User: The target is the antitermination protein NusG from Coriobacteriia, and the starting design is a 65-residue minibinder.

Target sequence: MWYVVQVETGREKTACDDIKQAADDVLDECFVPQYLTGKRRPDGTWIPSKERLFPGYLICVTSQVDELADKLRRVRSLTKILGNDNAFIPLTEDERAWVQKVTQKDQRTVGESVGYMEDGKLVIVEGPLKGREDWVRKVNHRKRLAYLEMPMGGRTVRAQAGLQMVSKTQGKLLDREK

Starting design: NEEEEDEELKEFLKFMEARIRKKAKELIAKGNPSEEDIFSLMSLIRIFNEGLATYLKRQAKKAAQ

Predicted starting complex, target first:
């Protein structure tokens, strides 16, 4: 079962490492989902980087969530990082399926999507956001980012993912126009 | 720092190579790719080429020092 765990923003990696150290025997996996993005340097070059897909959250995969919770309650370093009594919120099957599909096993990193605008509508032709245009609230062409609102654990969460906008006819990147 | 950025570029190129290889295999197996399929593959290749050009340019600059 996949569970989302809320942690202090900025402490996701530390919390993930501490959880693995404290409870490895009852964990199948603990990870912080990331997405590929980048930074534009002053000379105009684009340097890729990775950012957290869900700031303030991490994912635990376990068949023994009650034992996991008991182990983590006994770790003082985690009480400073974890909120709300170490709550483990199960993902729905649809939420789990998407995250598992798009965050490939060995890196747990969501790749960029590619899209274009057609008649005022976003069309995504490649990548993890294909078929999920309804999650996209805003696009920043220059930063190559899509700002998302998506379901997670019975709530709507804000997320970001890489989206490269291109011209439909030429496939040319549009970030140079802005 | 520059060395960290070069490692990130290499990791990105490997990640994109795998995406391109997977997509190409899928389209070859399909046998009759649509215009959208071709556009999608070419878009991934263009993204890869941008990163590769950046990496090679940085390596050439280092060699000239």
């Amino acid at each position: 079962m996949w569970y989302v765990v809320q942690v202090e923003t900025g402490r996701e990696k530390t919390a993930c490492d501490d959880i693995k150290q404290a409870a490895d025997d009852v964990l199948d996996e603990c990870f912080v989902p990331q997405y590929l993005t980048g930074k534009r340097r002053p000379d105009g070059t684009w340097i890729p980087s990775k950012e957290r897909l869900f700031p303030g959250y991490l994912i635990c995969v376990t068949s023994q969530v009650d034992e996991l919770a008991d182990k983590l309650r006994r770790v003082r370093s985690l009480t400073k990082i974890l909120g709300n009594d170490n709550a483990f919120i199960p993902l729905t099957e649809d939420e789990r399926a998407w995250v598992q599909k798009v965050t490939q096993k060995d890196q747990r990193t969501v790749g960029e999507s590619v899209g274009y605008m057609e008649d005022g509508k976003l069309v995504i032709v490649e990548g993890p956001l294909k078929g999920r245009e309804d999650w996209v609230r805003k696009v920043n062409h220059r930063k190559r980012l899509a700002y998302l609102e998506m379901p997670m654990g019975g709530r709507t969460v804000r997320a970001q993912a890489g989206l490269q906008m291109v011209s439909k006819t030429q496939g040319k990147l549009l970030d140079r126009e802005k | 720092n520059e060395e960290e950025e070069d490692e990130e570029l290499k990791e990105f190129l490997k990640f994109m190579e795998a995406r391109i290889r997977k997509k190409a295999k899928e389209l070859i197996a399909k046998g009759n790719p649509s215009e959208e399929d071709i556009f999608s593959l070419m878009s991934l290749i263009r993204i890869f080429n941008e990163g590769l050009a950046t990496y090679l340019k940085r390596q050439a600059k280092k060699a000239a020092q």

How does it sit?

Advisor: All structures and binding outcomes here are computer predictions, not measurements. Two binder helices lie against the target's strands and loops. On the first, Leu9, Phe12 and Phe15 cover the target's Pro48, Leu36 and Gly111, while Arg19 and Lys23 pair with its Glu126. On the second, Phe39 nestles among the target's Tyr116, Val125, Val166, Lys168 and Gly171, and Glu50 forms a salt bridge with its Arg144.

User: Each round mutates the best binder so far, the incumbent. What does tryptophan in place of Met16 do?

Advisor: It comes out far behind in the prediction. Met16 has no steady target contact, and the variant cannot be placed reliably, so the contacts leave the loss unexplained.

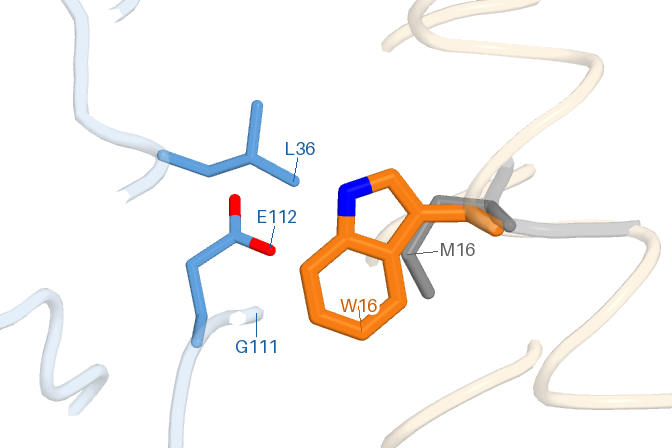
Tryptophan in place of Met16, overlaid on the earlier pose near Leu36, Gly111 and Glu112, with the old side chain gray, the new orange and target residues blue. Dashes in these pictures mark polar contacts in a single prediction; the text follows the consensus of the predictions, so the two can differ.

User: And serine in place of Phe15?

Advisor: The modelled interaction gets much weaker, with no dependable pose. Phe15 covers the target's Leu36 and Gly111, and this design may rely on that nonpolar contact, which a small polar serine would struggle to supply.

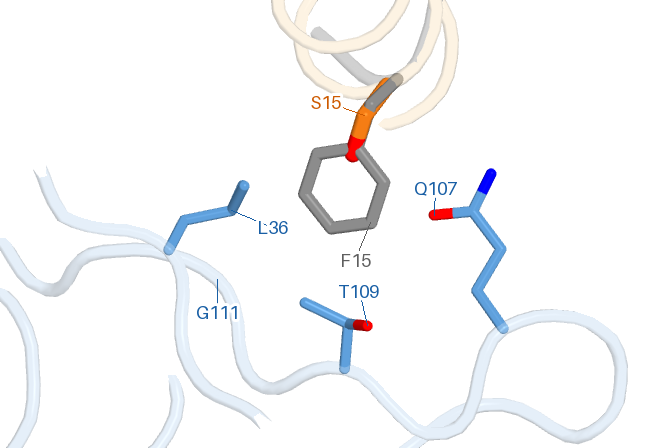
Serine in place of Phe15, overlaid on the earlier pose near the target's Leu36 and Gly111.

User: What about aspartate in place of Glu8, glutamate in place of Leu9 and leucine in place of Glu50?

Advisor: Together they are expected to reduce affinity sharply, and the pose becomes uncertain. Glu8 only grazes the target, but Leu9 rests on its Pro48 and Glu50 pairs with its Arg144. Putting charge at a nonpolar contact or removing it from a salt bridge could each hurt.

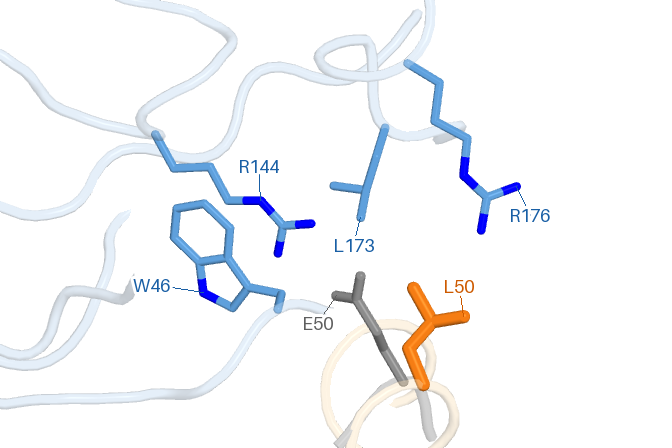
Leucine in place of Glu50, overlaid on the earlier pose near the target's Trp46, Arg144 and Arg176.

User: Proline in place of Glu50?

Advisor: The prediction puts it far behind, without a trustworthy pose. Proline cannot form the salt bridge to the target's Arg144 and, lacking a backbone NH, may also distort the helix.

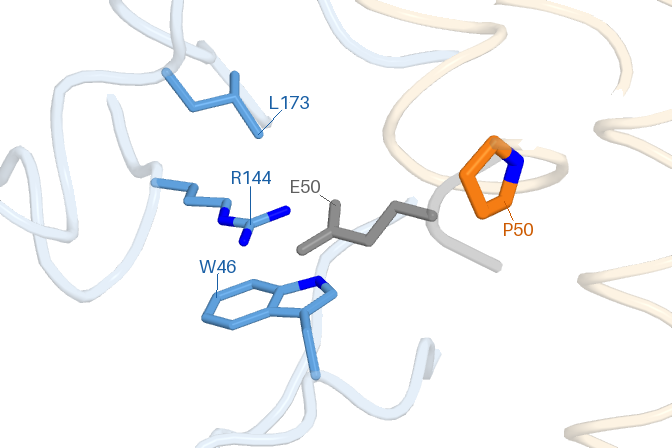
Proline in place of Glu50, overlaid on the earlier pose near the target's Trp46, Arg144 and Leu173.

User: How does phenylalanine in place of Lys23 fare?

Advisor: Predicted binding is much weaker, and placement is unreliable. A neutral ring cannot replace the lysine's salt bridge with the target's Glu126, which this design may need.

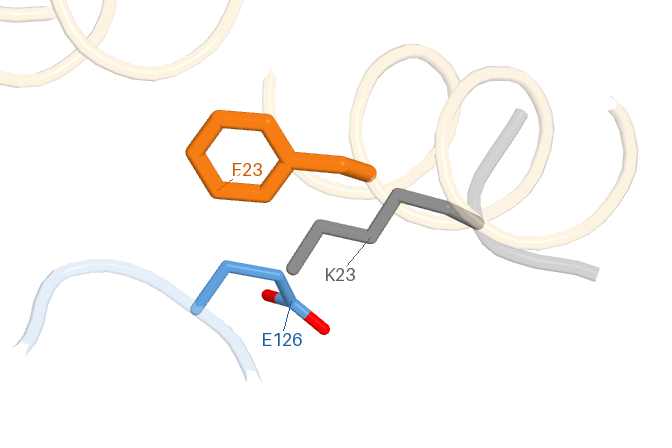
Phenylalanine in place of Lys23, with the target's Glu126.

User: Methionine in place of Ile47, with tyrosine in place of Glu50?

Advisor: The pair falls far behind in the prediction, with no convincing pose. Ile47 lies against the target's Gln164, and Glu50 pairs with its Arg144. Either the more flexible methionine or the bulky, uncharged tyrosine could be responsible.

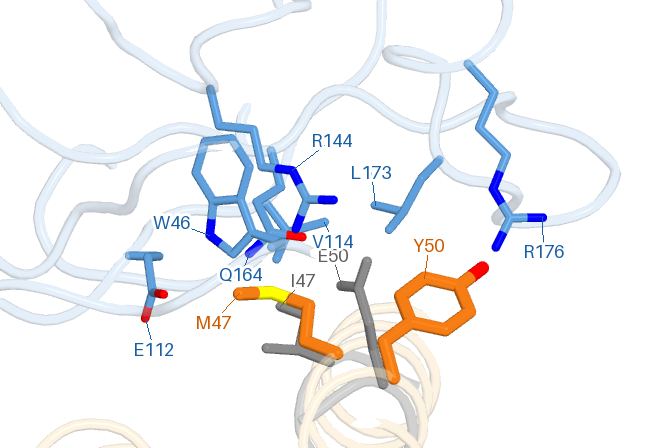
Methionine in place of Ile47 and tyrosine in place of Glu50, overlaid on the earlier pose near the target's Trp46, Arg144 and Gln164.

User: Valine in place of Phe39, again with tyrosine in place of Glu50?

Advisor: The modelled interaction gets weaker, and the pose is doubtful. Valine probably fills less of the site around the target's Tyr116 and Val166, but the bridge to its Arg144 is also removed, so the effects cannot be separated.

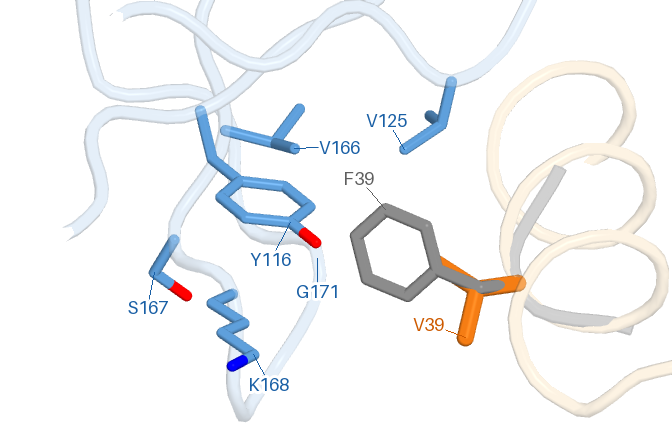
Valine in place of Phe39, overlaid on the earlier pose near the target's Tyr116, Val125 and Val166.

User: What about aspartate in place of Glu50 and asparagine in place of Thr54?

Advisor: This comes out far ahead in the prediction and becomes the incumbent. The shorter acid trades the target's Arg144 for its Arg176, touches its Leu173 and hydrogen-bonds to its Trp46. Where Thr54 only brushes the target, Asn54 bonds to that tryptophan's backbone. The binder's Leu9 and Phe12 now lean on it too. Gathering around Trp46 plausibly explains the gain, though neither mutation is tested alone.

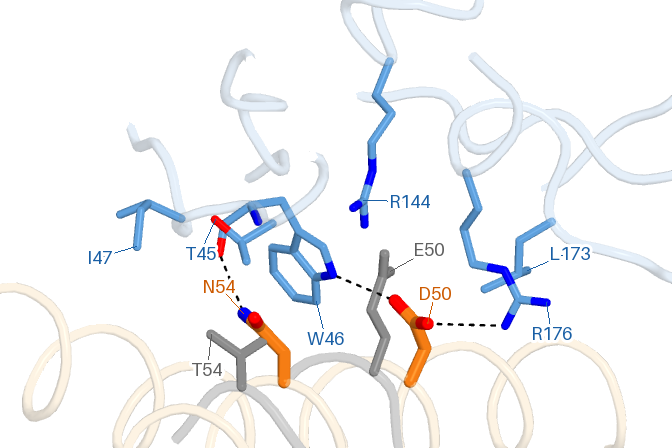
Aspartate in place of Glu50 and asparagine in place of Thr54, with the target's Trp46, Arg144, Leu173 and Arg176.

User: Tyrosine in place of Phe12?

Advisor: It is expected to enhance affinity and is carried forward. The ring keeps its contacts with the target's Leu36, Trp46 and Pro48, and the tyrosine adds hydrogen bonds to its Glu112 and Arg144. The hydroxyl seems to suit this border between nonpolar and charged surface.

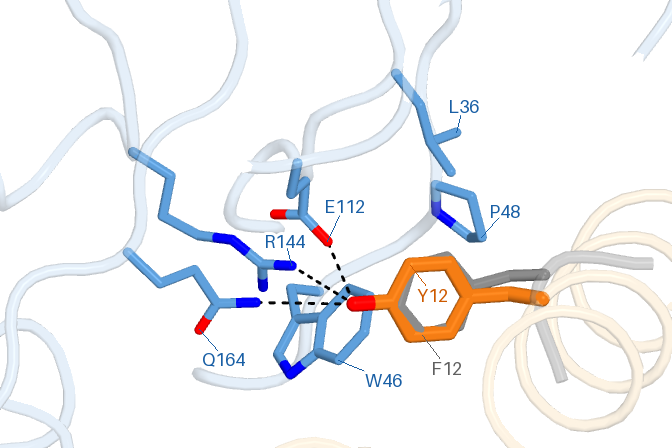
Tyrosine in place of Phe12, with the target's Leu36, Trp46, Pro48, Glu112 and Arg144.

User: Glutamate in place of Asn54?

Advisor: The prediction is about level, so the incumbent stays. The hydrogen bond shifts from the target's Trp46 backbone to its Thr45. The binder's Asp50 gains a bridge to the target's Arg144 while Leu9 loses touch with the tryptophan, apparently an even trade.

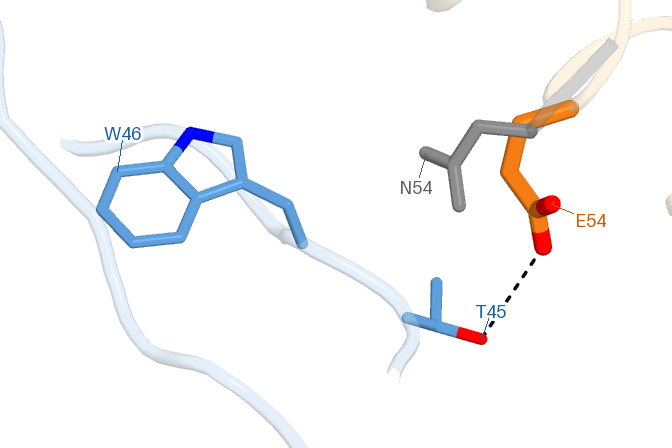
Glutamate in place of Asn54, with the target's Thr45 and Trp46.

User: Asparagine in place of both Arg46 and Asp50?

Advisor: Expected affinity hardly moves, and neither is kept. Like the arginine, the binder's Asn46 bonds to the target's Gln170 backbone, and it adds a bond to that of Gly171. Asn50 loses the bridge to the target's Arg176 but still bonds to its Trp46. A short polar side chain may matter more here than charge, unless Asn46 compensates.

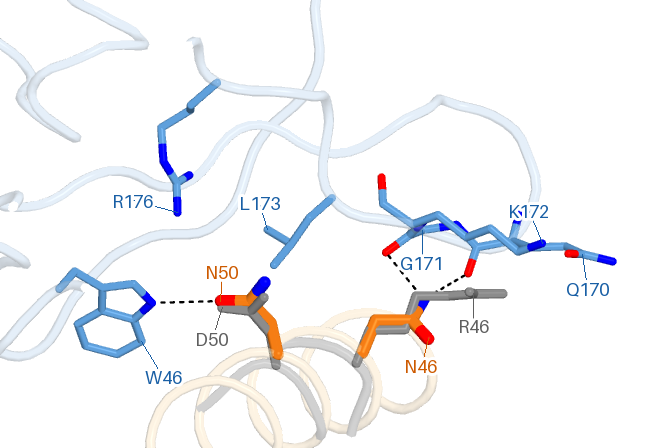
Asparagine in place of Arg46 and Asp50, with the target's Trp46, Gln170, Gly171 and Arg176.

User: Lysine in place of Glu17, isoleucine in place of Leu27 and tyrosine in place of Phe48?

Advisor: The modelled interaction gets stronger, making this the incumbent. None of these positions steadily touches the target, before or after. The binder's Glu36 gains contact with the target's Val125 and Ser40 loses a hydrogen bond to its Glu126, which does not clearly explain the gain.

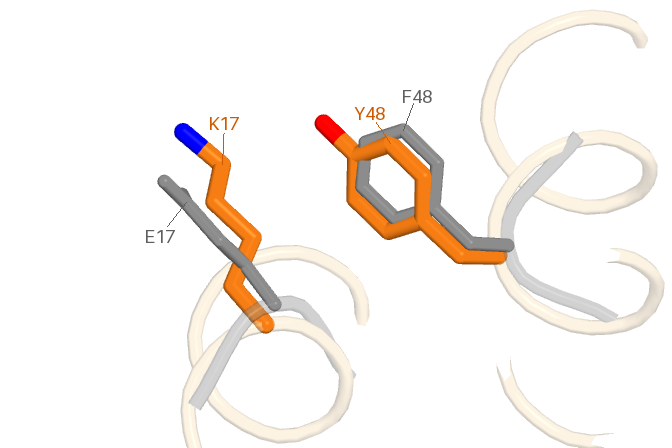
Lysine in place of Glu17 and tyrosine in place of Phe48, with no target residue close enough to draw.

User: Aspartate in place of Phe15, tryptophan in place of Met16 and alanine in place of Ser43?

Advisor: They draw level in the prediction and are not adopted. Asp15 gives up the target's Leu36 and Gly111, Trp16 reaches its Val114, and position 43 stays marginal. The binder's Arg19 replaces Lys23 in bridging to the target's Glu126. Mutations at 15 and 16 are costly in the starting design, so their effects appear to depend on context.

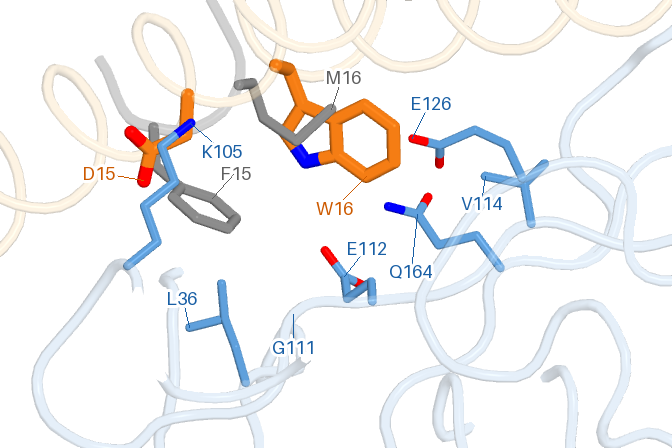
Aspartate in place of Phe15 and tryptophan in place of Met16, with the target's Leu36, Gly111 and Val114.

User: Methionine in place of Phe39?

Advisor: No real change in affinity is expected, and the phenylalanine stays. Methionine holds the target's Tyr116 and Lys168 but lets go of its Val125, Val166 and Gly171. A long nonpolar chain seems sufficient here.

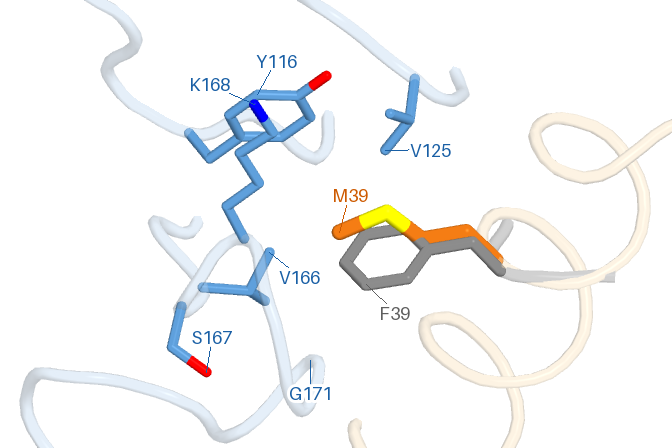
Methionine in place of Phe39, with the target's Tyr116, Val125, Val166 and Lys168.

User: Tryptophan in place of Met16, threonine in place of Arg21 and alanine in place of Ser43?

Advisor: The modelled interaction is much the same, so the incumbent stands. Trp16 gains the target's Val114 and Ala43 settles against its Val166, while position 21 still makes no steady contact. Losing the bridge from the binder's Lys23 to the target's Glu126 may offset that packing.

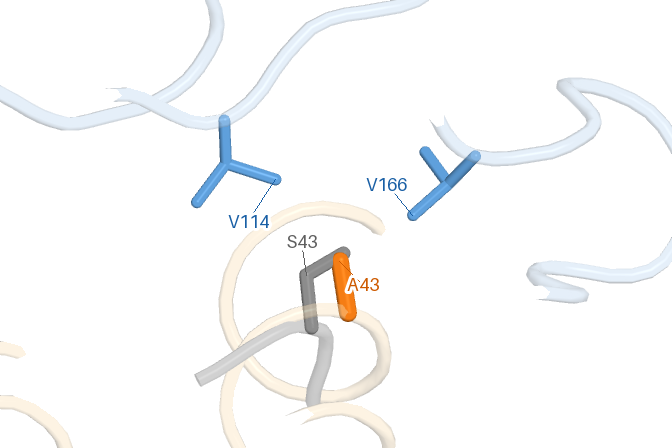
Alanine in place of Ser43, with the target's Val114 and Val166.

User: Tryptophan in place of Met16, with valine in place of Ser40?

Advisor: The prediction is roughly a tie, and neither is retained. Trp16 meets the target's Glu112 and Val114, and Val40 presses on its Val125 and Glu126, which serine merely skims. The binder's Lys23 again yields its salt bridge to Arg19. Extra contact does not guarantee a predicted gain.

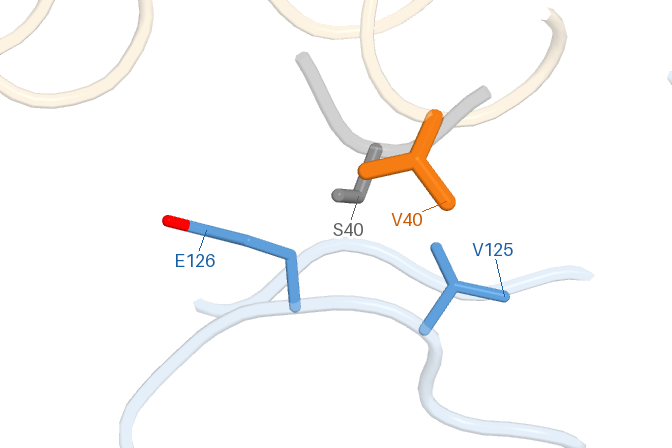
Valine in place of Ser40, with the target's Val125 and Glu126.

User: Threonine in place of Glu11, histidine in place of Arg19 and isoleucine in place of Ser43?

Advisor: Predicted affinity is about unchanged, leaving the incumbent in place. Position 11 has no steady contact either way. His19 bonds to the target's Glu126 instead of its Glu112 backbone, and the larger Ile43 reaches its Val114, Val166 and Gly171. The binder's Tyr12 loses its bond to the target's Arg144, perhaps cancelling those gains.

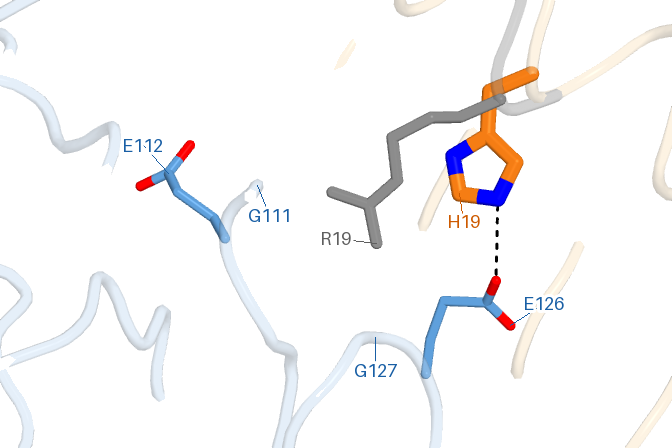
Histidine in place of Arg19, with the target's Glu112 and Glu126.

User: Which design is best overall, and what does this target want?

Advisor: The incumbent with Tyr12, Lys17, Ile27, Tyr48, Asp50 and Asn54 has a confidently modelled interface and comes out far ahead of the start in the prediction.

Final design: NEEEEDEELKEYLKFMKARIRKKAKEIIAKGNPSEEDIFSLMSLIRIYNDGLANYLKRQAKKAAQ

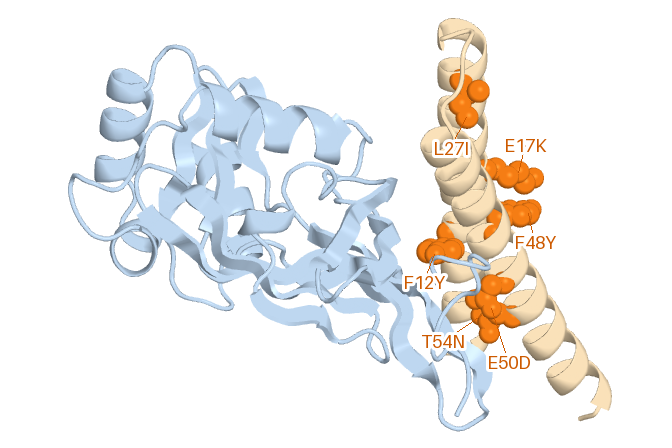
The final complex, with the target pale blue, the binder pale orange and side chains that differ from the start as orange spheres.

The predictions favor surrounding the target's Trp46 with both helices. From one side come the binder's nonpolar Leu9 and Tyr12, whose ring also covers the target's Leu36 and Pro48 while its hydroxyl finds polar partners. From the other come a short polar residue at 50, aspartate in the best design, and a hydrogen-bonding residue at 54.

They also favor a large nonpolar side chain at binder position 39, against the target's Tyr116, and a basic residue such as Lys23 near its Glu126. Binder positions 15, 16, 40 and 43 look adaptable in the improved design, though added packing there brings no net predicted gain.

The predictions argue against proline at 50, and against serine at 15, tryptophan at 16 or phenylalanine at 23 in the starting design. Leucine or tyrosine at 50, glutamate at 9 and valine at 39 also warrant caution, although they appear only in combinations.